An antibody Fv against a bacterial dehydratase, one mutation at a time

The starting design is an antibody Fv that cannot be placed with any certainty on its target, a putative bacterial pterin-4-alpha-carbinolamine dehydratase. All structures and binding outcomes here are computed predictions, not measurements.

Target: MEKLSVTEIETKLKTLDSWEYIDGAIETSLEFGNFKEAFATMTRIAFECELQGHHPDWSNVYKSLNIRLNTHDAGGVTEKDFKLAKAIENIVFGE

Starting design: VH: QVQLVQSGAEVKKPGSSVKVSCKASGYDFKGVYISWVRQAPGQGLEYLGIILLQNGYTNYNEKFKGRVTITADKSTSTAYMELSSLRSEDTAVYYCARGRFNPIARVNAKYVWGQGTMVTVSS VL: DVVMTQSPLSLPVTLGQPASISCRSSQSLVDSDGYTNLYWFQQRPGQSPRRLIYEVSKRDSGVPDRFSGSGSGTDFTLKISRVEAEDVGVYYCMQFTGFTQTFGQGTKLEIK

Modelled complex:
Amino acid sequence: MEKLSVTEIETKLKTLDSWEYIDGAIETSLEFGNFKEAFATMTRIAFECELQGHHPDWSNVYKSLNIRLNTHDAGGVTEKDFKLAKAIENIVFGE
Amino acid sequence: QVQLVQSGAEVKKPGSSVKVSCKASGYDFKGVYISWVRQAPGQGLEYLGIILLQNGYTNYNEKFKGRVTITADKSTSTAYMELSSLRSEDTAVYYCARGRFNPIARVNAKYVWGQGTMVTVSS
Amino acid sequence: DVVMTQSPLSLPVTLGQPASISCRSSQSLVDSDGYTNLYWFQQRPGQSPRRLIYEVSKRDSGVPDRFSGSGSGTDFTLKISRVEAEDVGVYYCMQFTGFTQTFGQGTKLEIK
Repeated sequence: MEKLSVTEIETKLKTLDSWEYIDGAIETSLEFGNFKEAFATMTRIAFECELQGHHPDWSNVYKSLNIRLNTHDAGGVTEKDFKLAKAIENIVFGE
Repeated sequence: QVQLVQSGAEVKKPGSSVKVSCKASGYDFKGVYISWVRQAPGQGLEYLGIILLQNGYTNYNEKFKGRVTITADKSTSTAYMELSSLRSEDTAVYYCARGRFNPIARVNAKYVWGQGTMVTVSS
Repeated sequence: DVVMTQSPLSLPVTLGQPASISCRSSQSLVDSDGYTNLYWFQQRPGQSPRRLIYEVSKRDSGVPDRFSGSGSGTDFTLKISRVEAEDVGVYYCMQFTGFTQTFGQGTKLEIK
């Protein structure tokens, strides 16, 4: 799995609506109407993570969810991170 | 990057119509909307109406009393704004802007403006 | 119809000094989900507008942290902690409820 260059990352970020490249990862922040929606959405994301075999560094405080993606075995951001980020966007923006 | 590219400048006579196009880069339409806003010379921003790209739902500013029609073609990712019965006071730069509704969460989805289309109405 | 009223309409500021722009709505901008649908835009001379702030206080990507938004209900404020030359332009608040957008009149910020 090959680490993407900053230029490649910036190009791929154009296909995503809510992600930024920050400190060696791609990152998004979400704020839900309540904790139940945050937890339900995290659960849907978790099933997708298991399907893809790729997992975020994420944190949840009440109705706020911060998600960071990188591939630590590659020492940076890879295609796996973008695949999961797109799936997360599909979950968040609705299906 | 999400970009909006609008059609070129138009010079129109009073009583005619103008149709401005706004082409969005990208292919994801879920929750995406295009709003239309105009700016007369030296004036502020004035909302005309909105369209949701996925289902074609529209809402219009009542001030325009059926003179404005907003449509979209999903196959080309293009929204259109048509303003009829043009008057000299309709001379303005017409902008499209793209945003995204999210039914589940507030997320910082990109909000992008087109470059603007100058419409000049003169006899 | 929601009316958005900005003050001041003209704001001359000394470079490096703070600036504050007020926006008031004729009715509450809090929706049924508890979100406040108030946005701030910047239009530099000769350019299209760009969004600075969404949901009252959240900065858009790439917006410097010298910009901050605050307020609740019907009263909102955009602050620039230290005005820079690039901040010259017109600032608009906007409400977005019921698929209807309403802009304030704009505040022209100039360096004096």

Binder residues carry H: for the heavy chain or L: for the light chain, and target residues have no prefix. Numbering is sequential along each chain and follows no antibody scheme. Each design adds one mutation to the best design so far and is compared with it.

What does H:R100Q do in CDR-H3? It swaps a positive side chain, which has no reliable contacts yet, for a neutral amide.

Result: a predicted loss. The binder's placement stays uncertain, so contacts offer no explanation.

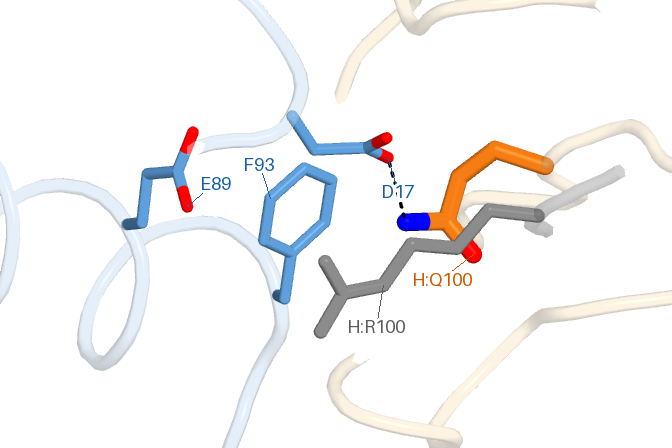
H:R100Q with target D17, E89 and F93, showing the old side chain in gray, the new one in orange and target residues in blue. The close-ups each come from a single predicted structure, whose polar contacts are dashed; some don't hold up in repeat predictions, and the text doesn't count them.

How about H:A109S, which adds a hydroxyl to a CDR-H3 alanine whose partners are unknown?

Result: essentially no predicted change. The serine hydrogen bonds to D17 without evident benefit, and alanine stays.

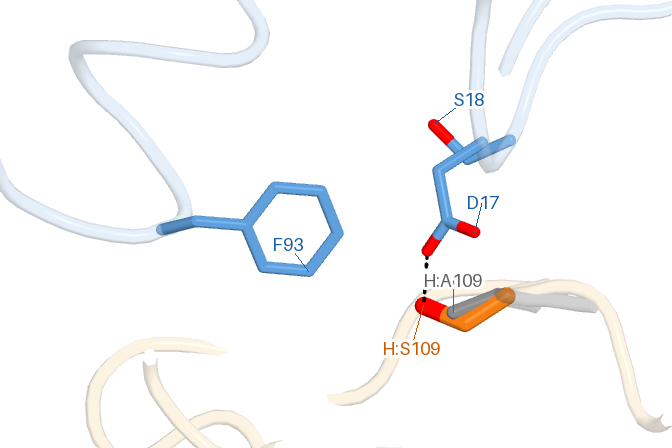
H:A109S with target D17, S18 and F93.

What if H:K110N shortens and neutralizes the next CDR-H3 residue, also without defined contacts?

Result: the prediction is a loss, with no dependable structure to show why.

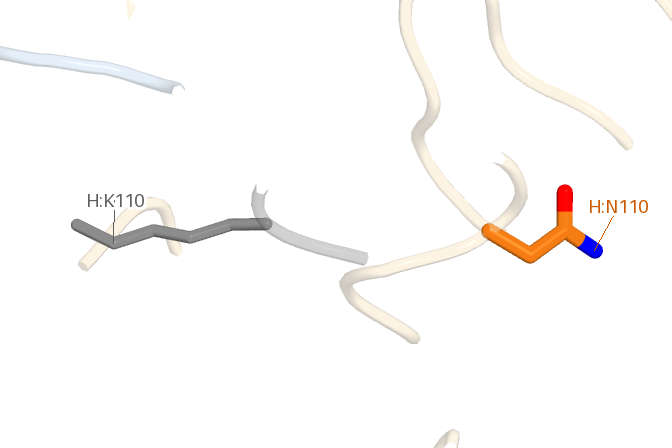
H:K110N, with the old binder laid onto the new pose.

What happens with H:K110T, a small, branched replacement for the same lysine?

Result: another predicted loss, and still no settled position. Both neutral replacements fare worse, suggesting that lysine's charge or reach matters.

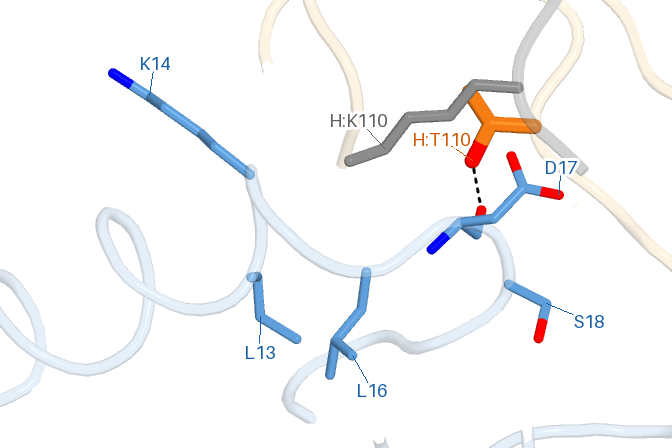
H:K110T with target L13, K14, L16, D17 and S18.

How does H:I104R fare? It makes a hydrophobic CDR-H3 residue with no established partners long and positive.

Result: a predicted gain, making this the best design so far. The binder now has a defined pose, with the arginine lying against E37 and hydrogen bonding to the backbone of I91, V92 and G94. Helix ends expose carbonyl oxygens that suit arginine, which may outweigh repulsion from nearby R44.

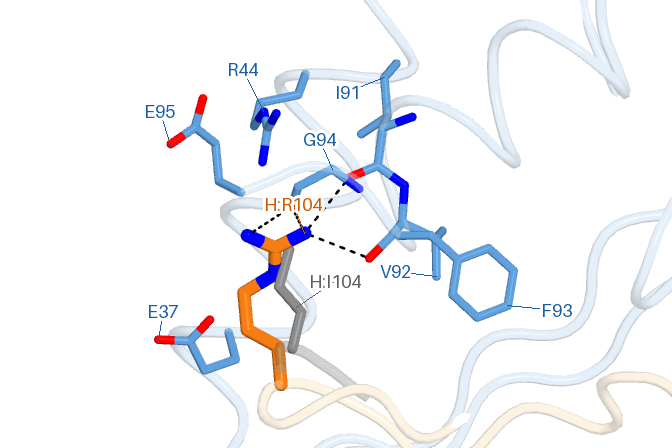
H:I104R with target E37, R44, I91, V92 and G94.

What does L:Y35D do in CDR-L1, where the tyrosine hydrogen bonds to the backbone of E31?

Result: a large predicted loss, and the pose becomes uncertain. Aspartate probably offers too little surface while bringing negative charge toward a glutamate.

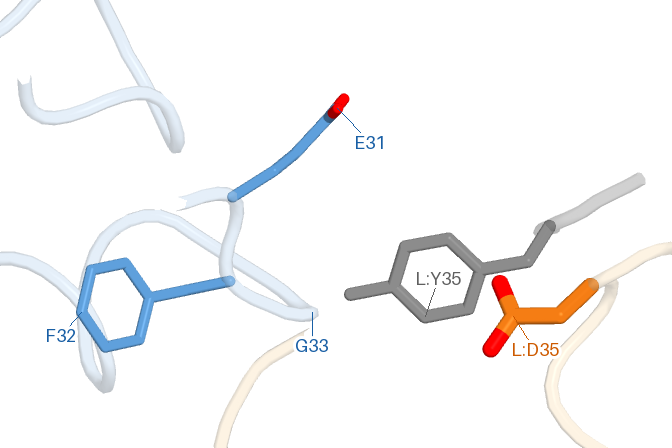
L:Y35D with target E31, F32 and G33.

What about H:N102D? This CDR-H3 asparagine hydrogen bonds to the backbone of V92 and rests against V92 and F93.

Result: the predicted loss is large, leaving no reliable placement. Aspartate has nearly the same shape but cannot donate a side-chain hydrogen bond, which is likely what the V92 backbone needs.

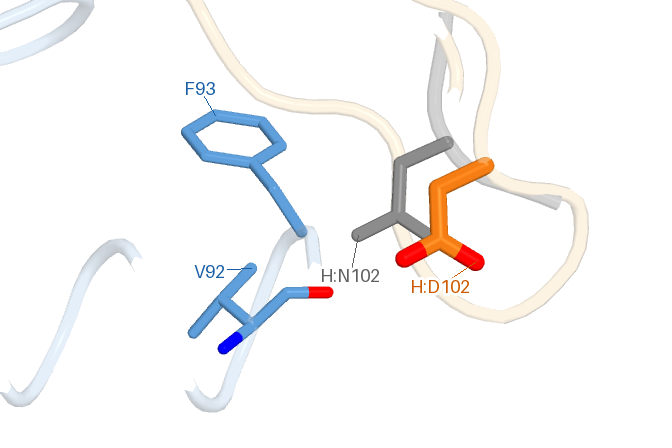
H:N102D with target V92 and F93.

What happens when H:A105V enlarges a CDR-H3 alanine that touches F32?

Result: a large predicted gain, and the mutation is carried forward. Valine reaches both L30 and F32. Fuller coverage of this hydrophobic patch apparently outweighs two contacts that disappear, H:N102 against F93 and the L:Y35 hydrogen bond to E31.

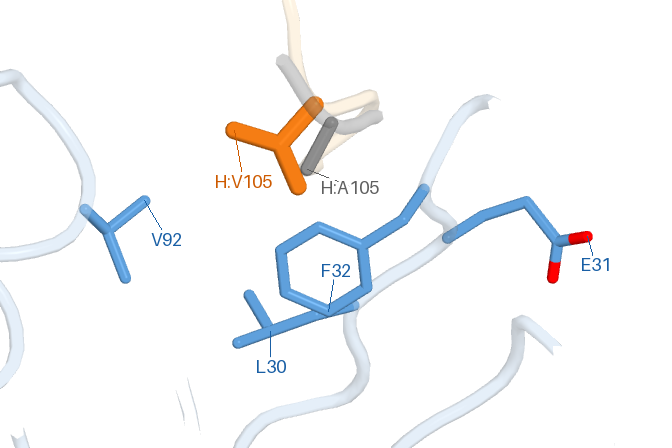
H:A105V with target L30, E31, F32 and V92.

How does H:D28N affect CDR-H1, where the aspartate forms a salt bridge with K86?

Result: a large loss is predicted. The salt bridge is gone, and asparagine only grazes N90. Since the two side chains are similar in size, charge is the likely difference.

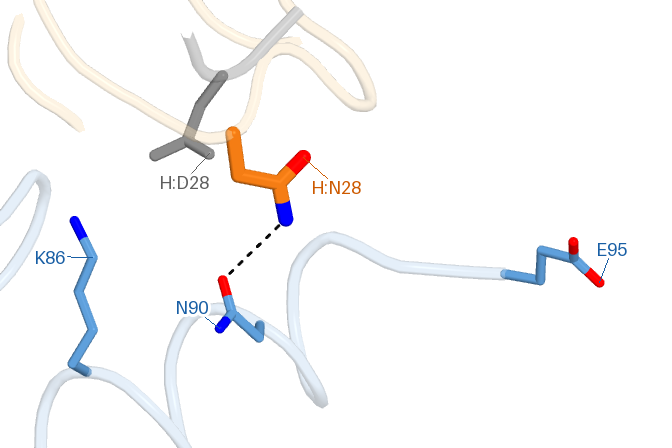
H:D28N with target K86, N90 and E95.

What does H:R106N change? This CDR-H3 arginine lies against E31, and their backbones share a hydrogen bond.

Result: a predicted loss. Asparagine keeps both contacts, and L:Y35 regains its bond to the E31 backbone, so the contacts do not explain the outcome.

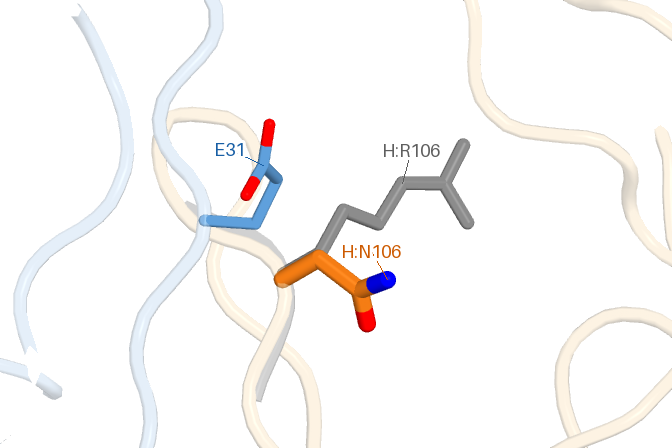
H:R106N with target E31.

What about H:R100W? In the best design so far, this arginine forms a salt bridge with D17 and leans on F93.

Result: a large predicted loss. Tryptophan keeps the F93 contact, H:F29 also meets F93, and backbone hydrogen bonds appear from H:K30 to F93 and from H:R104 to G33. These seem unable to replace the salt bridge and the H:N102 bond to V92, which both vanish.

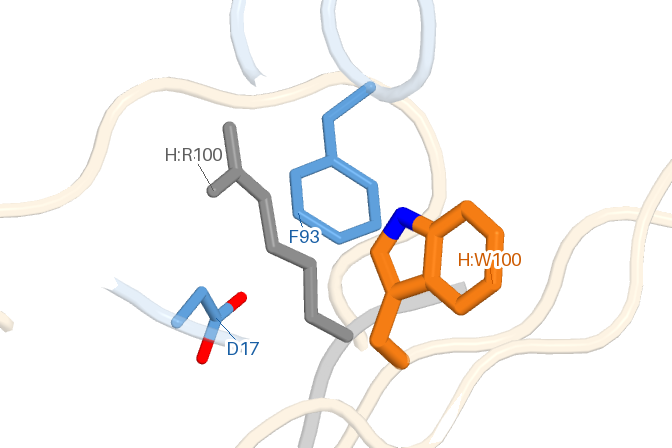
H:R100W with target D17 and F93.

What if H:R100V replaces that partner of D17 and F93 with a compact hydrophobic residue?

Result: the predicted loss is large, and the binder has no clear position. Valine cannot form the salt bridge and may also be too short to reach F93.

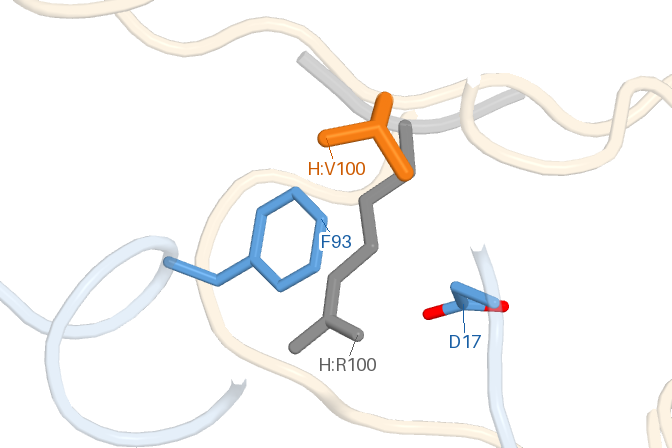
H:R100V with target D17 and F93.

How does H:R100M, which is long and flexible but uncharged, do beside D17 and F93?

Result: again a large predicted loss. Methionine touches F93, while H:F29 picks up E89 and F93 and H:V105 picks up V92. However, the salt bridge, the H:N102 bond to V92 and the H:K30 contact with G94 all go. Length without charge appears insufficient.

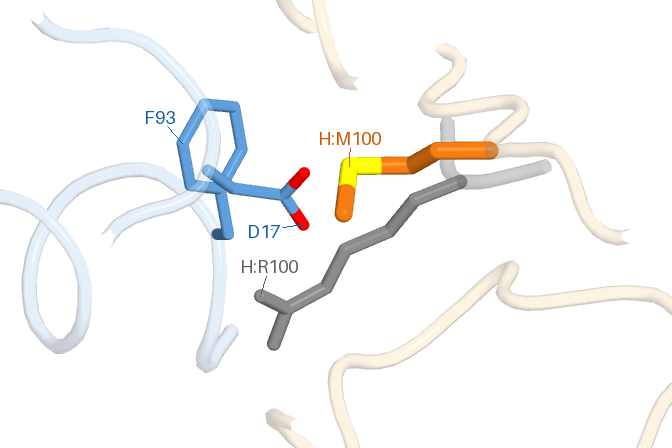
H:R100M with target D17 and F93.

And H:R100Y, which offers the same two target residues a ring and a hydroxyl?

Result: the prediction is a large loss. Tyrosine and H:F29 contact F93, H:K30 meets E95, and H:R104 pairs backbones with G33. The salt bridge and the H:N102 bond are missing once more, suggesting that arginine's charge also helps position the loop.

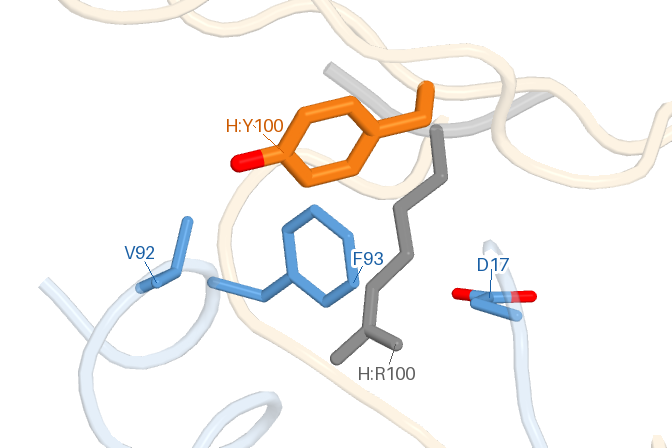
H:R100Y with target D17, V92 and F93.

What does L:Y35F do? It removes the hydroxyl from a tyrosine that by now only brushes F32.

Result: a predicted gain, and phenylalanine is kept. Its ring settles against E31, F32 and G33, and H:R100 adds a salt bridge with E89. The hydroxyl had already lost its bond to the target, so removing it plausibly lets the ring sit closer.

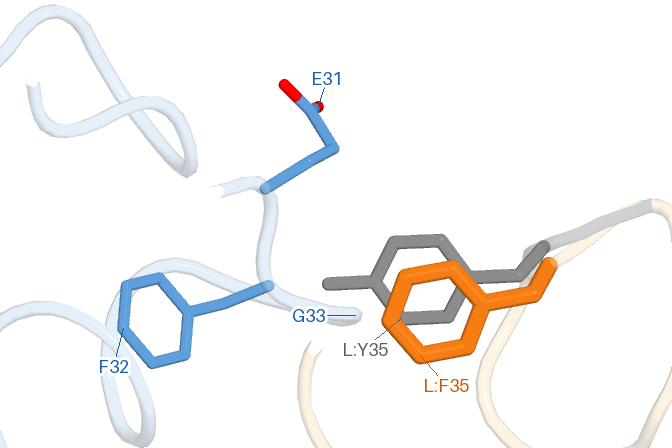
L:Y35F with target E31, F32 and G33, the old binder laid onto the new pose.

What happens with L:D33Y, at a CDR-L1 aspartate in only glancing contact with G33?

Result: a gain is predicted, and this becomes the best design so far. Tyrosine also just skims G33, so contacts do not account for it. Removing negative charge near an acidic surface is one possible reason.

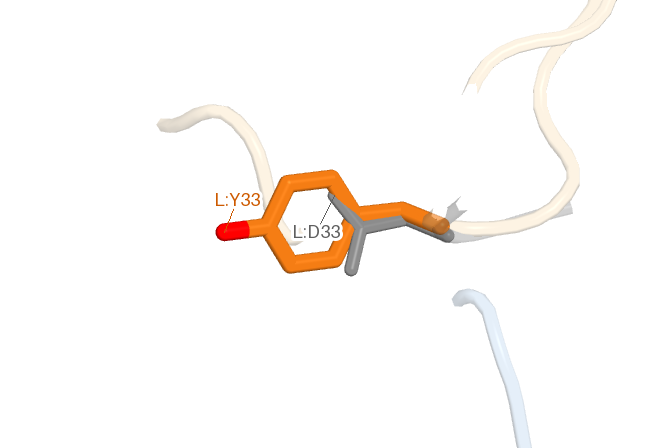
L:D33Y in close-up.

How does H:R106W fare, when this arginine's contact is now just its backbone hydrogen bond with E31?

Result: a large predicted loss. The bond survives, tryptophan lies against E31 and H:A109 meets D17, none of which explains the decline. Both tryptophan and asparagine remove a positive charge near E31, so longer-range attraction may matter.

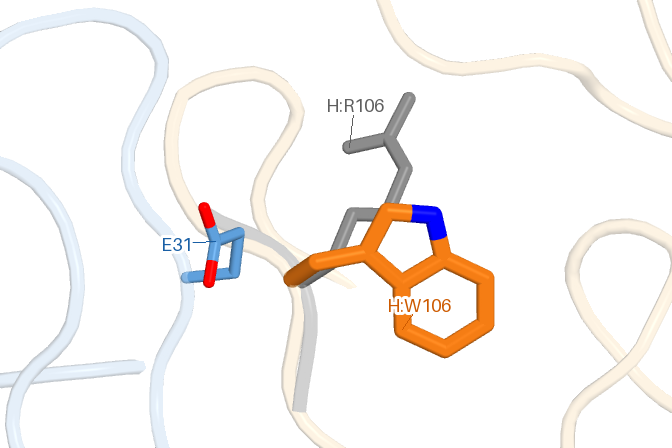
H:R106W with target E31.

What about H:F101Y, which adds a hydroxyl to a CDR-H3 ring that scarcely reaches F93?

Result: the prediction is about level, and phenylalanine stays. Tyrosine is just as peripheral, which probably leaves its hydroxyl little to do.

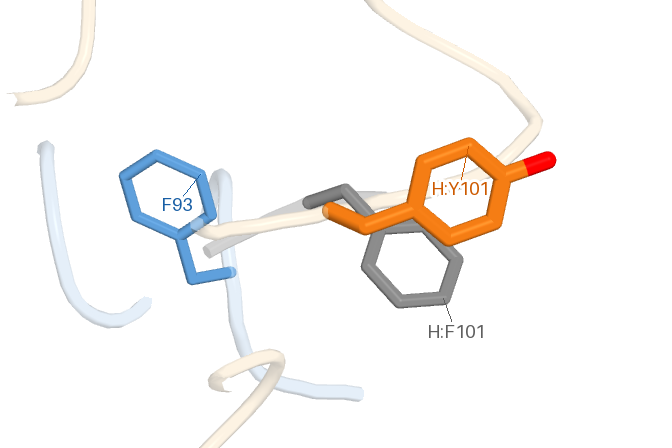
H:F101Y with target F93.

The best design overall combines H:I104R, H:A105V, L:Y35F and L:D33Y. It shows a large predicted gain over the start, with a confidently modelled interface.

Final design: VH: QVQLVQSGAEVKKPGSSVKVSCKASGYDFKGVYISWVRQAPGQGLEYLGIILLQNGYTNYNEKFKGRVTITADKSTSTAYMELSSLRSEDTAVYYCARGRFNPRVRVNAKYVWGQGTMVTVSS VL: DVVMTQSPLSLPVTLGQPASISCRSSQSLVDSYGFTNLYWFQQRPGQSPRRLIYEVSKRDSGVPDRFSGSGSGTDFTLKISRVEAEDVGVYYCMQFTGFTQTFGQGTKLEIK

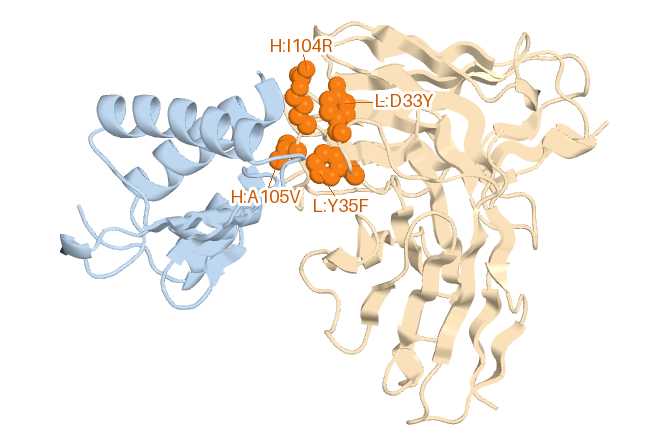
The whole final complex, with the target in pale blue, the binder in pale orange and side chains that differ from the start as orange spheres.

Against this target, the predictions favor a CDR-H3 that covers a hydrophobic patch and pairs with the acidic residues around it. In the final model, H:V105 covers L30 and F32, where valine does much better than alanine. H:V107 meets L30 and F93, and H:A109 touches F93. The light chain adds a ring against E31, F32 and G33, with phenylalanine preferred at L:35 once H:V105 is present.

Around that patch, the predictions favor matching charges: arginine at H:100 for D17 and E89, arginine at H:104 for E37, and aspartate at H:28 for K86. H:R98 also pairs with D17, though it is never varied. The target's backbone matters too, taking hydrogen bonds from H:N102 at V92, from H:K110 at L13, K14, L16 and D17, and from the backbone of H:R106 at E31.

The changes to avoid, by these predictions, are neutralizing H:D28, H:R100, H:R106 or H:K110, and having aspartate at H:102, L:35 or L:33. In particular, hydrophobic contact is no substitute for arginine at H:100 or H:106.